The starting design was a 126-residue nanobody modelled against the YDG domain of SUVH1, a histone H3 lysine-9 methyltransferase from Arabidopsis thaliana. It sat across a helix and a neighbouring strand of the target, with CDR2 on the helix and CDR3 running along the strand. All structures and binding outcomes described here were computed, and none was measured.

Target sequence: GIVPGVEIGDVFFFRFEMCLVGLHSPSMAGIDYLVVKGETEEEPIATSIVSSGYYDNDEGNPDVLIYTGQGGNADKDKQSSDQKLERGNLALEKSLRRDSAVRVIRGLKEASHNAKIYIYDGLYEIKESWVEKGKSGHNTFKYKLVR

Starting nanobody, numbered sequentially rather than by an antibody scheme: QVQLQESGGGLVQAGGSLRLSCAASGRTLRYNDMGWYRQAPGKEREFVATIDFLRDTEYADSVKGRFTISRDNAKNTVYLQMNSLKPEDTAVYYCAATLRRRRGISRSSEDYYDYWGQGTQVTVSS

This is the structural model for those sequences.
Amino acid sequence: GIVPGVEIGDVFFFRFEMCLVGLHSPSMAGIDYLVVKGETEEEPIATSIVSSGYYDNDEGNPDVLIYTGQGGNADKDKQSSDQKLERGNLALEKSLRRDSAVRVIRGLKEASHNAKIYIYDGLYEIKESWVEKGKSGHNTFKYKLVR
Amino acid sequence: QVQLQESGGGLVQAGGSLRLSCAASGRTLRYNDMGWYRQAPGKEREFVATIDFLRDTEYADSVKGRFTISRDNAKNTVYLQMNSLKPEDTAVYYCAATLRRRRGISRSSEDYYDYWGQGTQVTVSS
């Protein structure tokens, strides 16, 4: 949901700053989620994601993000096993079902030399999900988010 | 590419039971939503049941309480258990699947599904 005092376009230099204001809690994981009560069992619901920009395809449309799930021992450009529908990946699937909005933060490299910066890009809805084989031939989860 | 093959149809007397199977090949159905539809002669194809990848189910009112949809991901198969069959259940039954989950299109809508089987005939005699 909306985080009071945080506006679209706000810039952060460190992950911990986003945790402090309640935008994105994990120090390393790209998907943040809460566990809520479902009909028969507790289920994870995604609250925010951090897109790296290099692996996520926006299709040239700033209001669309094709986000890739996590897992499979991916080492930047290399995946050694299939991604699994658990934790953050499952949370994104559950958010699709519930029509639950997700905060999107975009990580960008500073042209001026140095560290990655993070820009809050607002609330998105997950419109589609599917599985593709990645470059290594292993399954990856894909999510189409639309502002 | 997904190929779907229905089986288990046939002739049965009213009050009887049948179990339809839909086996998939080409890709696993583990992450897919699945459905059953039927078409009687001279009528439009109608929704029967759907089961999503998390096993959440929906049924048409006309079959609720009599039909049960289920899935066995290890066998890459979806089933339709049909009990208390009536002559009105006579139709060709089609299995359907989608590889994409999409918001804004109901799982009970034909437009939700991308792949369809050949169909299996179910005939219920009075």

In CDR1, Tyr31 rested on the target's Val131 and Phe141. In CDR2, Asp52 formed a salt bridge with target Arg97, Phe53 lay against target Leu85 and Glu93, and Leu54 against target Leu90, Lys94 and Arg97.

CDR3 presented a run of arginines. Arg100 paired with target Glu128 and leaned on Trp130, Arg101 paired with target Glu93 and hydrogen-bonded to Ser129, and Arg102 lay against target Glu128. Arg103 fitted among target Leu96, Asp99 and Lys127, forming a salt bridge with Asp99 and a hydrogen bond to the backbone of Arg97. Main-chain hydrogen bonds tied Arg101 to target Ser129 and Arg103 to target Lys127. Each mutant was made from, and compared with, the best design at that point, called the parent.

The first mutant had glutamine in place of Asp52, phenylalanine in place of Leu99 and glutamate in place of Arg103, and its predicted binding was far weaker. It could not be placed reliably on the target. The edits removed the charged partner of target Arg97 and put an acid where target Asp99 had met a base. Either could have hurt, as could the larger side chain at binder position 99.

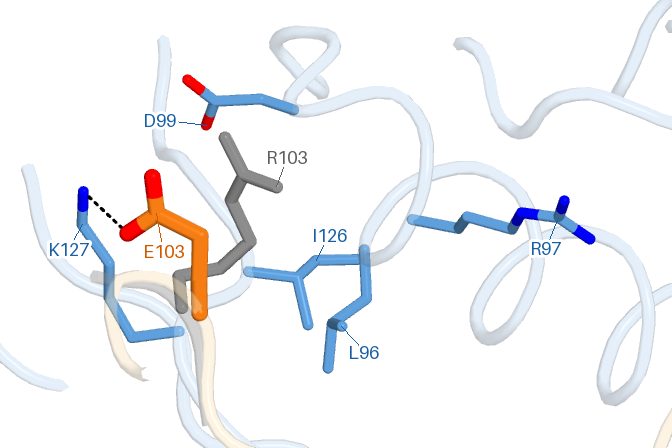
Glutamate (orange) in place of Arg103 (gray), with target Leu96, Arg97, Asp99, Ile126 and Lys127 in blue. Dashes in these pictures mark polar contacts in a single prediction; the text follows the consensus of the predictions, so the two can differ.

Leucine in place of Tyr31, on its own, gave a far poorer predicted binder. No dependable pose emerged, so only the old contacts could guide an explanation. The tyrosine had covered target Val131 and Phe141, and a shorter, branched side chain probably could not stand in for its broad, flat ring.

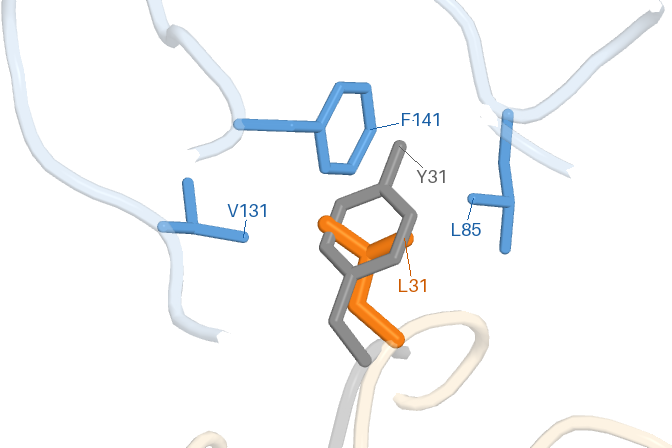
Leucine in place of Tyr31, with target Leu85, Val131 and Phe141.

With serine in place of Thr28, isoleucine in place of Phe53 and tyrosine in place of Arg100, predicted affinity was lower. Binder position 28 made no lasting contact either way, and Ile53 kept the partners of the phenylalanine. Tyr100 still leaned on target Trp130 but could not form the salt bridge to Glu128. Some packing was gained elsewhere, while the binder's Arg103 loosened its hold on target Leu96, Arg97 and Lys127. The lost charge pair was a plausible cause, though it was not isolated.

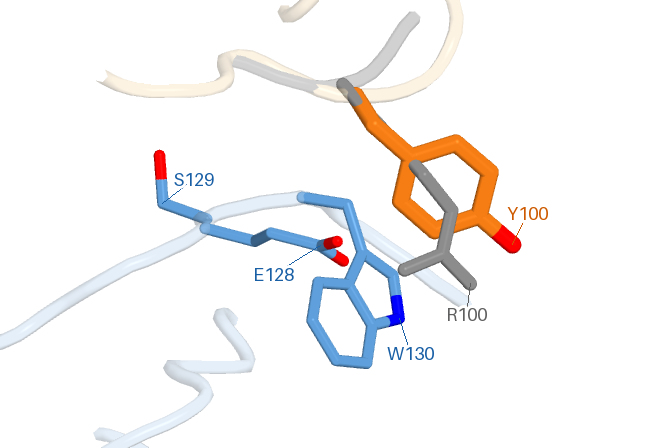
Tyrosine in place of Arg100, with target Glu128, Ser129 and Trp130.

The next mutant combined aspartate in place of Leu54, tyrosine in place of Arg100 and aspartate in place of Arg102, a set predicted to be strongly deleterious. Its position on the target was uncertain. A charge had replaced the leucine that lay on the helix, and target Glu128 had lost both neighbouring arginines, one of them to an acid, so packing and charge matching may have suffered together.

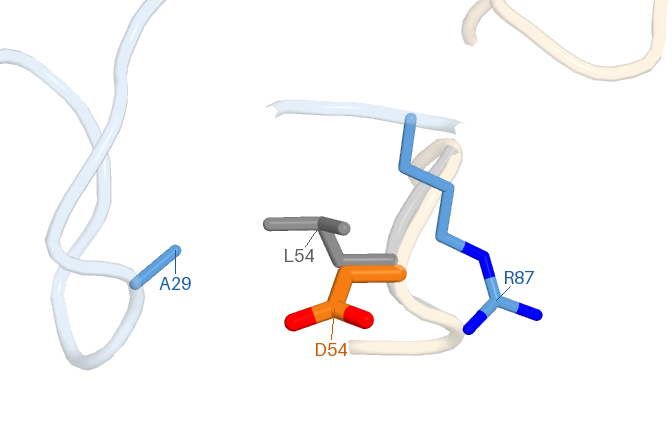
Aspartate in place of Leu54, with the old binder laid onto the new pose and target Ala29 and Arg87 drawn.

Tyrosine in place of Phe53 made predicted binding weaker. The ring still lay against target Leu85 and Glu93, and it added a hydrogen bond to Glu93. Its neighbours, however, traded contacts. Despite some new packing, the binder's Leu54 left target Lys94, and its Arg103 lost both target Leu96 and the bond to the Arg97 backbone. Accommodating the hydroxyl seemed to cost more than the new bond returned.

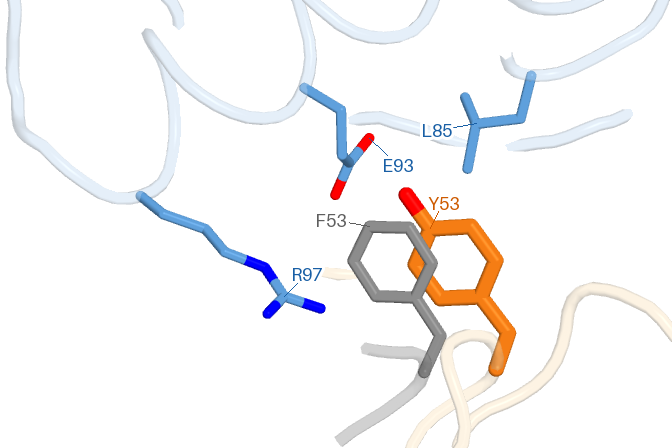
Tyrosine in place of Phe53, with target Leu85, Glu93 and Arg97.

A mutant with valine in place of Leu54 was a poorer predicted binder. Where leucine had reached target Leu90, Lys94 and Arg97, valine only grazed Leu85, and the binder's Arg103 lost its bond to the backbone of target Arg97. Valine is also hydrophobic but is one carbon shorter, which suggested that this position needed reach.

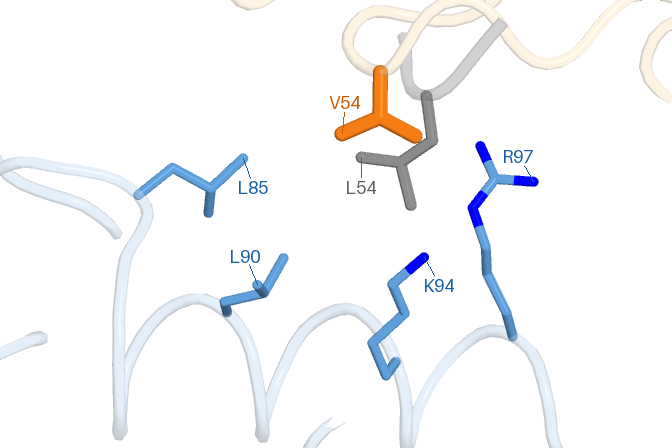
Valine in place of Leu54, with target Leu85, Leu90, Lys94 and Arg97.

Lysine in place of Arg101 was predicted to be neutral, and the parent was kept. The lysine preserved the salt bridge to target Glu93 and the hydrogen bonds to Ser129, as might be expected of another long, basic side chain. Elsewhere, a salt bridge appeared between binder Asp33 and target Arg97, while the one between binder Arg103 and target Asp99 disappeared.

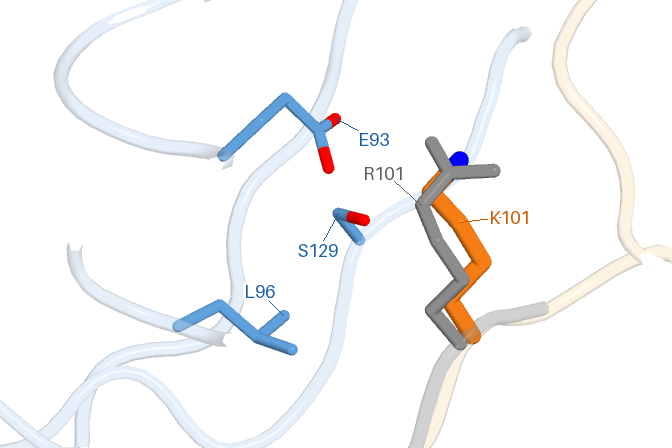
Lysine in place of Arg101, with target Glu93, Leu96 and Ser129.

Tyrosine in place of Asp56, tyrosine in place of Leu99 and threonine in place of Arg102 together left predicted affinity far lower. The model gave no trustworthy arrangement of the complex. In the parent, Asp56 had only brushed target Arg97, and Leu99 target Ser129 and Trp130, while Arg102 lay against target Glu128. Added bulk at the rim or lost charges could have been responsible, but their effects could not be separated.

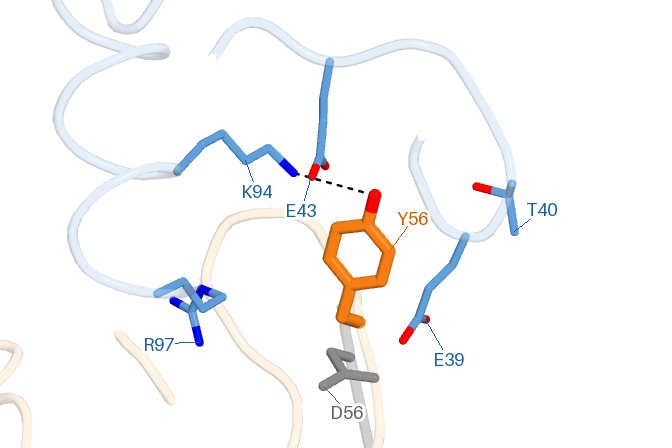
Tyrosine in place of Asp56, with target Glu39, Thr40, Glu43, Lys94 and Arg97.

Another mutant carried glutamine in place of Asp52, isoleucine in place of Arg100 and tyrosine in place of Arg103, and it was a far poorer predicted binder. The original residues had formed salt bridges with target Arg97, Glu128 and Asp99, respectively. None of the replacements was charged, which probably helped to explain why the nanobody no longer settled convincingly on the target.

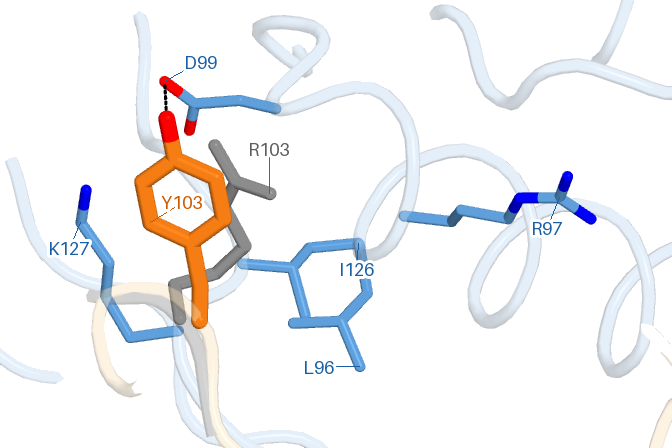
Tyrosine in place of Arg103, with target Leu96, Arg97, Asp99, Ile126 and Lys127.

Leucine in place of Phe53 made predicted binding stronger, and this mutant became the parent. Leucine touched the same target residues, Leu85 and Glu93. The binder's Arg101 gained packing against target Ser129, although its Arg107 came near the like charge of target Arg97. Taken with the tyrosine result, this suggested that a smaller aliphatic side chain fitted here more comfortably than a ring. Isoleucine had appeared only alongside other edits, so it offered no clean test of that idea.

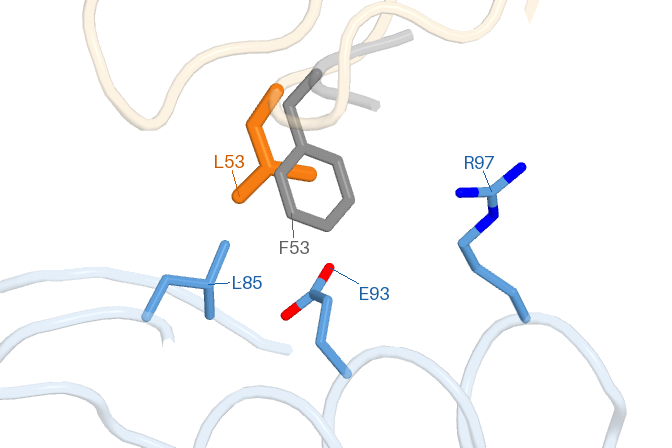
Leucine in place of Phe53, with target Leu85, Glu93 and Arg97.

On the new parent, histidine in place of Arg101 left predicted affinity about the same and was not carried forward. Histidine gave up the salt bridge to target Glu93, but it kept the hydrogen bonds to Ser129 and added one to that residue's backbone. The binder's Arg103 also gained a bond to the backbone of target Leu96. The salt bridge therefore looked dispensable, at least when hydrogen bonds could compensate.

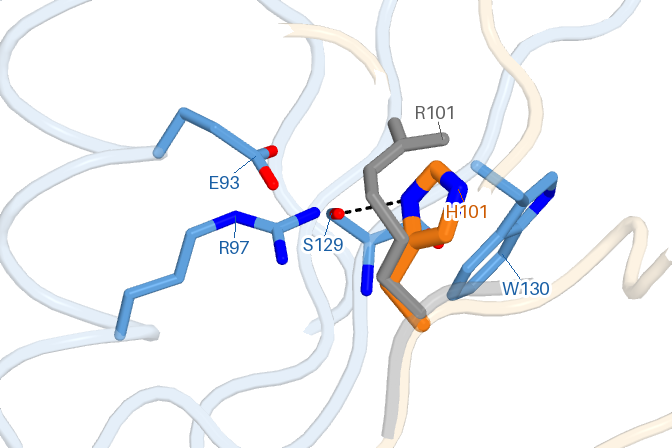
Histidine in place of Arg101, with target Glu93, Arg97, Ser129 and Trp130.

Serine in place of Tyr31, leucine in place of Arg100 and asparagine in place of Arg102 were jointly predicted to be strongly deleterious. No reliable complex was obtained. The mutant lacked both the ring that had covered target Val131 and Phe141 and the positive charges around target Glu128. The result agreed with the earlier loss of Tyr31, without showing how much the arginines contributed.

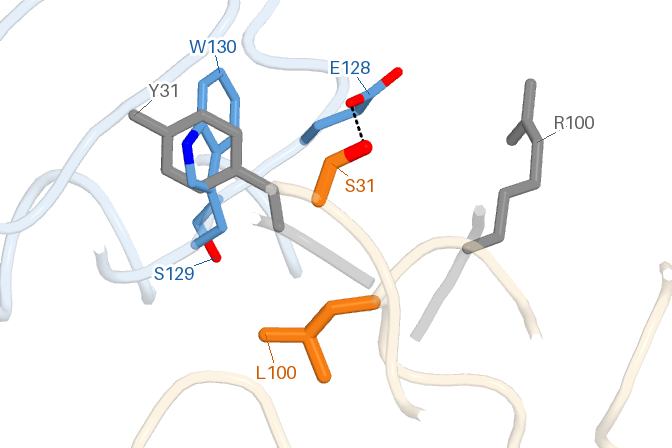
Serine in place of Tyr31 and leucine in place of Arg100, with the old binder laid onto the new pose and target Glu128, Ser129 and Trp130 drawn.

With leucine in place of Arg101 as the only edit, predicted binding was far weaker. The pose was too uncertain to read for contacts. Loss of charge alone was an unlikely explanation, since histidine had managed without the salt bridge. Arginine, lysine and histidine can all donate side-chain hydrogen bonds, whereas leucine cannot, so the site between target Glu93 and Ser129 appeared to need a polar group.

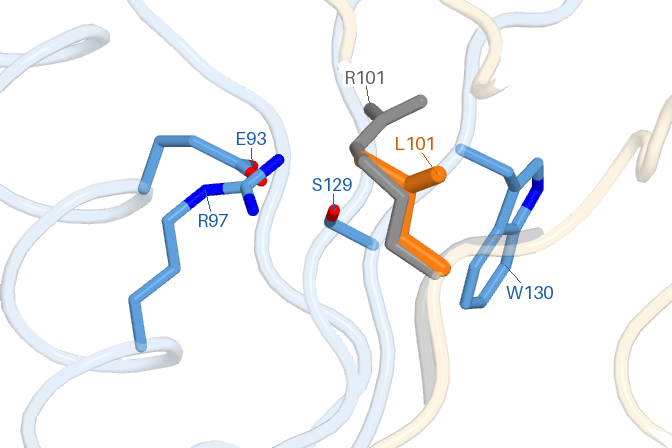
Leucine in place of Arg101, with target Glu93, Arg97, Ser129 and Trp130.

Glutamine in place of Leu99 was predicted to be neutral, so the parent stood. Like the leucine, it only skimmed target Ser129, Trp130 and Val131, with small gains and a loss among nearby contacts. A side chain so lightly engaged could apparently be either polar or hydrophobic at this size.

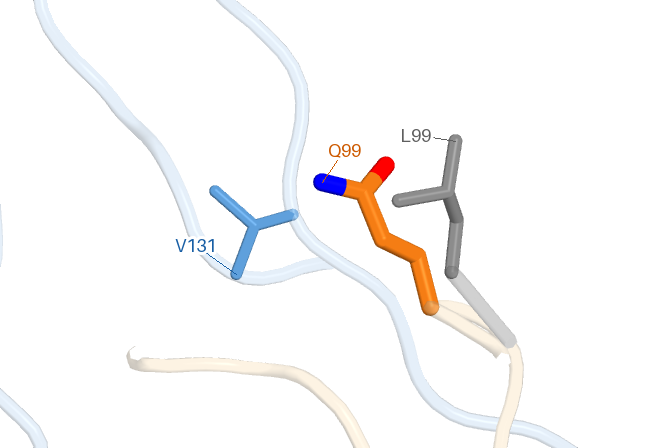
Glutamine in place of Leu99, with target Val131.

Putting leucine in place of Arg103 lowered predicted affinity. The main-chain bond to target Lys127 survived, and leucine lay against target Asp99, Glu125 and Lys127. It could supply neither the salt bridge to Asp99 nor the bond to the Arg97 backbone, and CDR2 lost packing on target Glu93 and Lys94. The guanidinium group evidently offered something that hydrophobic packing did not replace.

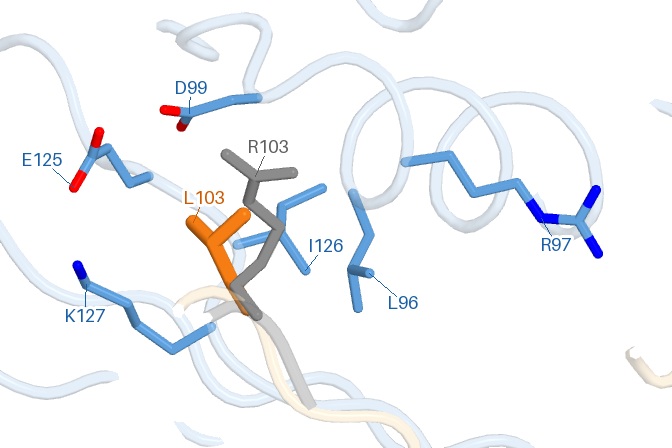
Leucine in place of Arg103, with target Leu96, Arg97, Asp99, Glu125, Ile126 and Lys127.

A mutant with aspartate in place of Thr28, serine in place of Arg30 and glycine in place of Arg55 was a better predicted binder, and it became the parent. None of these positions had a persistent contact with the target before or after, so the contacts did not explain the gain. A lower net positive charge or altered loop conformations were possibilities, and no single edit could take the credit.

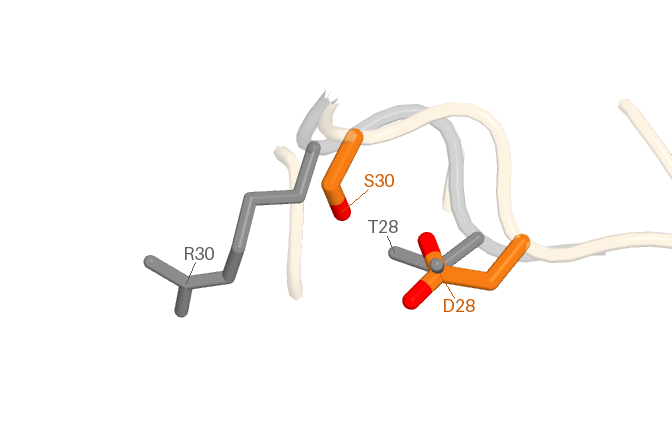
Aspartate in place of Thr28 and serine in place of Arg30, with no target residue close enough to be drawn.

Alanine in place of Thr98 was predicted to be slightly beneficial and was kept. Neither residue, at the base of CDR3, engaged the target consistently, so any effect was presumably indirect.

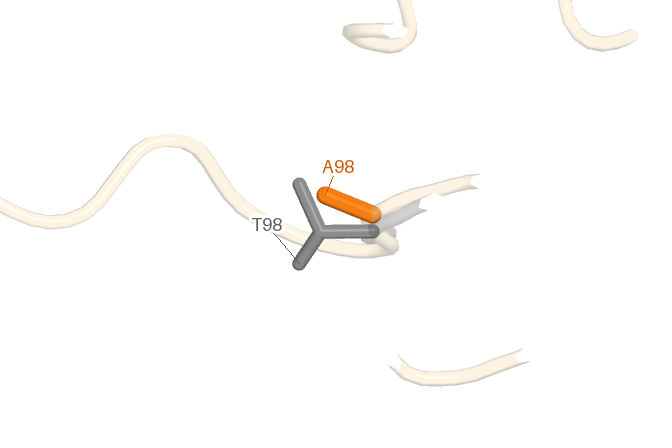
Alanine in place of Thr98, with no target residue near enough to appear.

That mutant was the best design overall, carrying Asp28, Ser30, Leu53, Gly55 and Ala98. Its predicted binding was far stronger than that of the starting design, although confidence in the modelled interface was only moderate.

Final sequence: QVQLQESGGGLVQAGGSLRLSCAASGRDLSYNDMGWYRQAPGKEREFVATIDLLGDTEYADSVKGRFTISRDNAKNTVYLQMNSLKPEDTAVYYCAAALRRRRGISRSSEDYYDYWGQGTQVTVSS

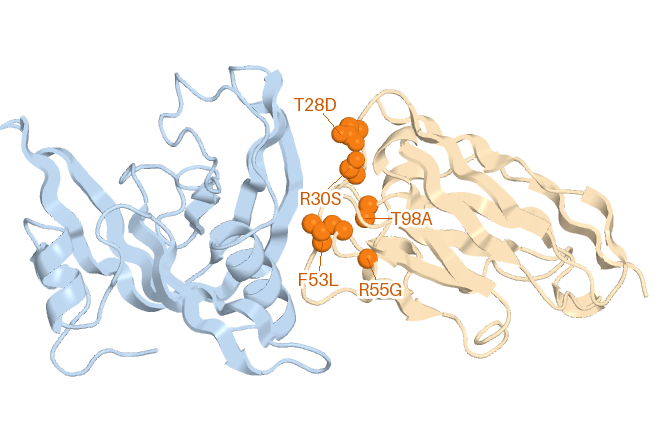
The whole final complex, with the target in pale blue, the binder in pale orange and the side chains that differ from the start as orange spheres.

Most of the original interface remained. The binder's Leu54 now also reached target Leu85, its Asp56 joined Asp52 in pairing with target Arg97, and its Arg103 bonded to the backbones of both target Leu96 and Arg97. Binder Arg101 kept its salt bridge to target Glu93, but it lay close to target Arg97 and held Ser129 only through the main chain.

For this target, the predictions favored a CDR3 that paired its backbone with target Lys127 and Ser129 and offered polar or basic side chains to the nearby acids. On the binder, that meant arginine at 103 for target Asp99 and a hydrogen-bond donor at 101, whether arginine, lysine or histidine. They also favored tyrosine at binder position 31 over target Val131 and Phe141, and leucines at 53 and 54 against target Leu85 and the helix. The binder's Arg100 and Arg102 beside target Glu128, and its Asp52 and Asp56 beside target Arg97, looked worth keeping, though they were only ever changed in combination. The predictions argued against removing the ring at binder position 31, putting tyrosine at 53, shortening 54, placing leucine at 101 or 103, or stripping several charge pairs at once. With that core preserved, they left room for gains at loop positions that did not steadily touch the target.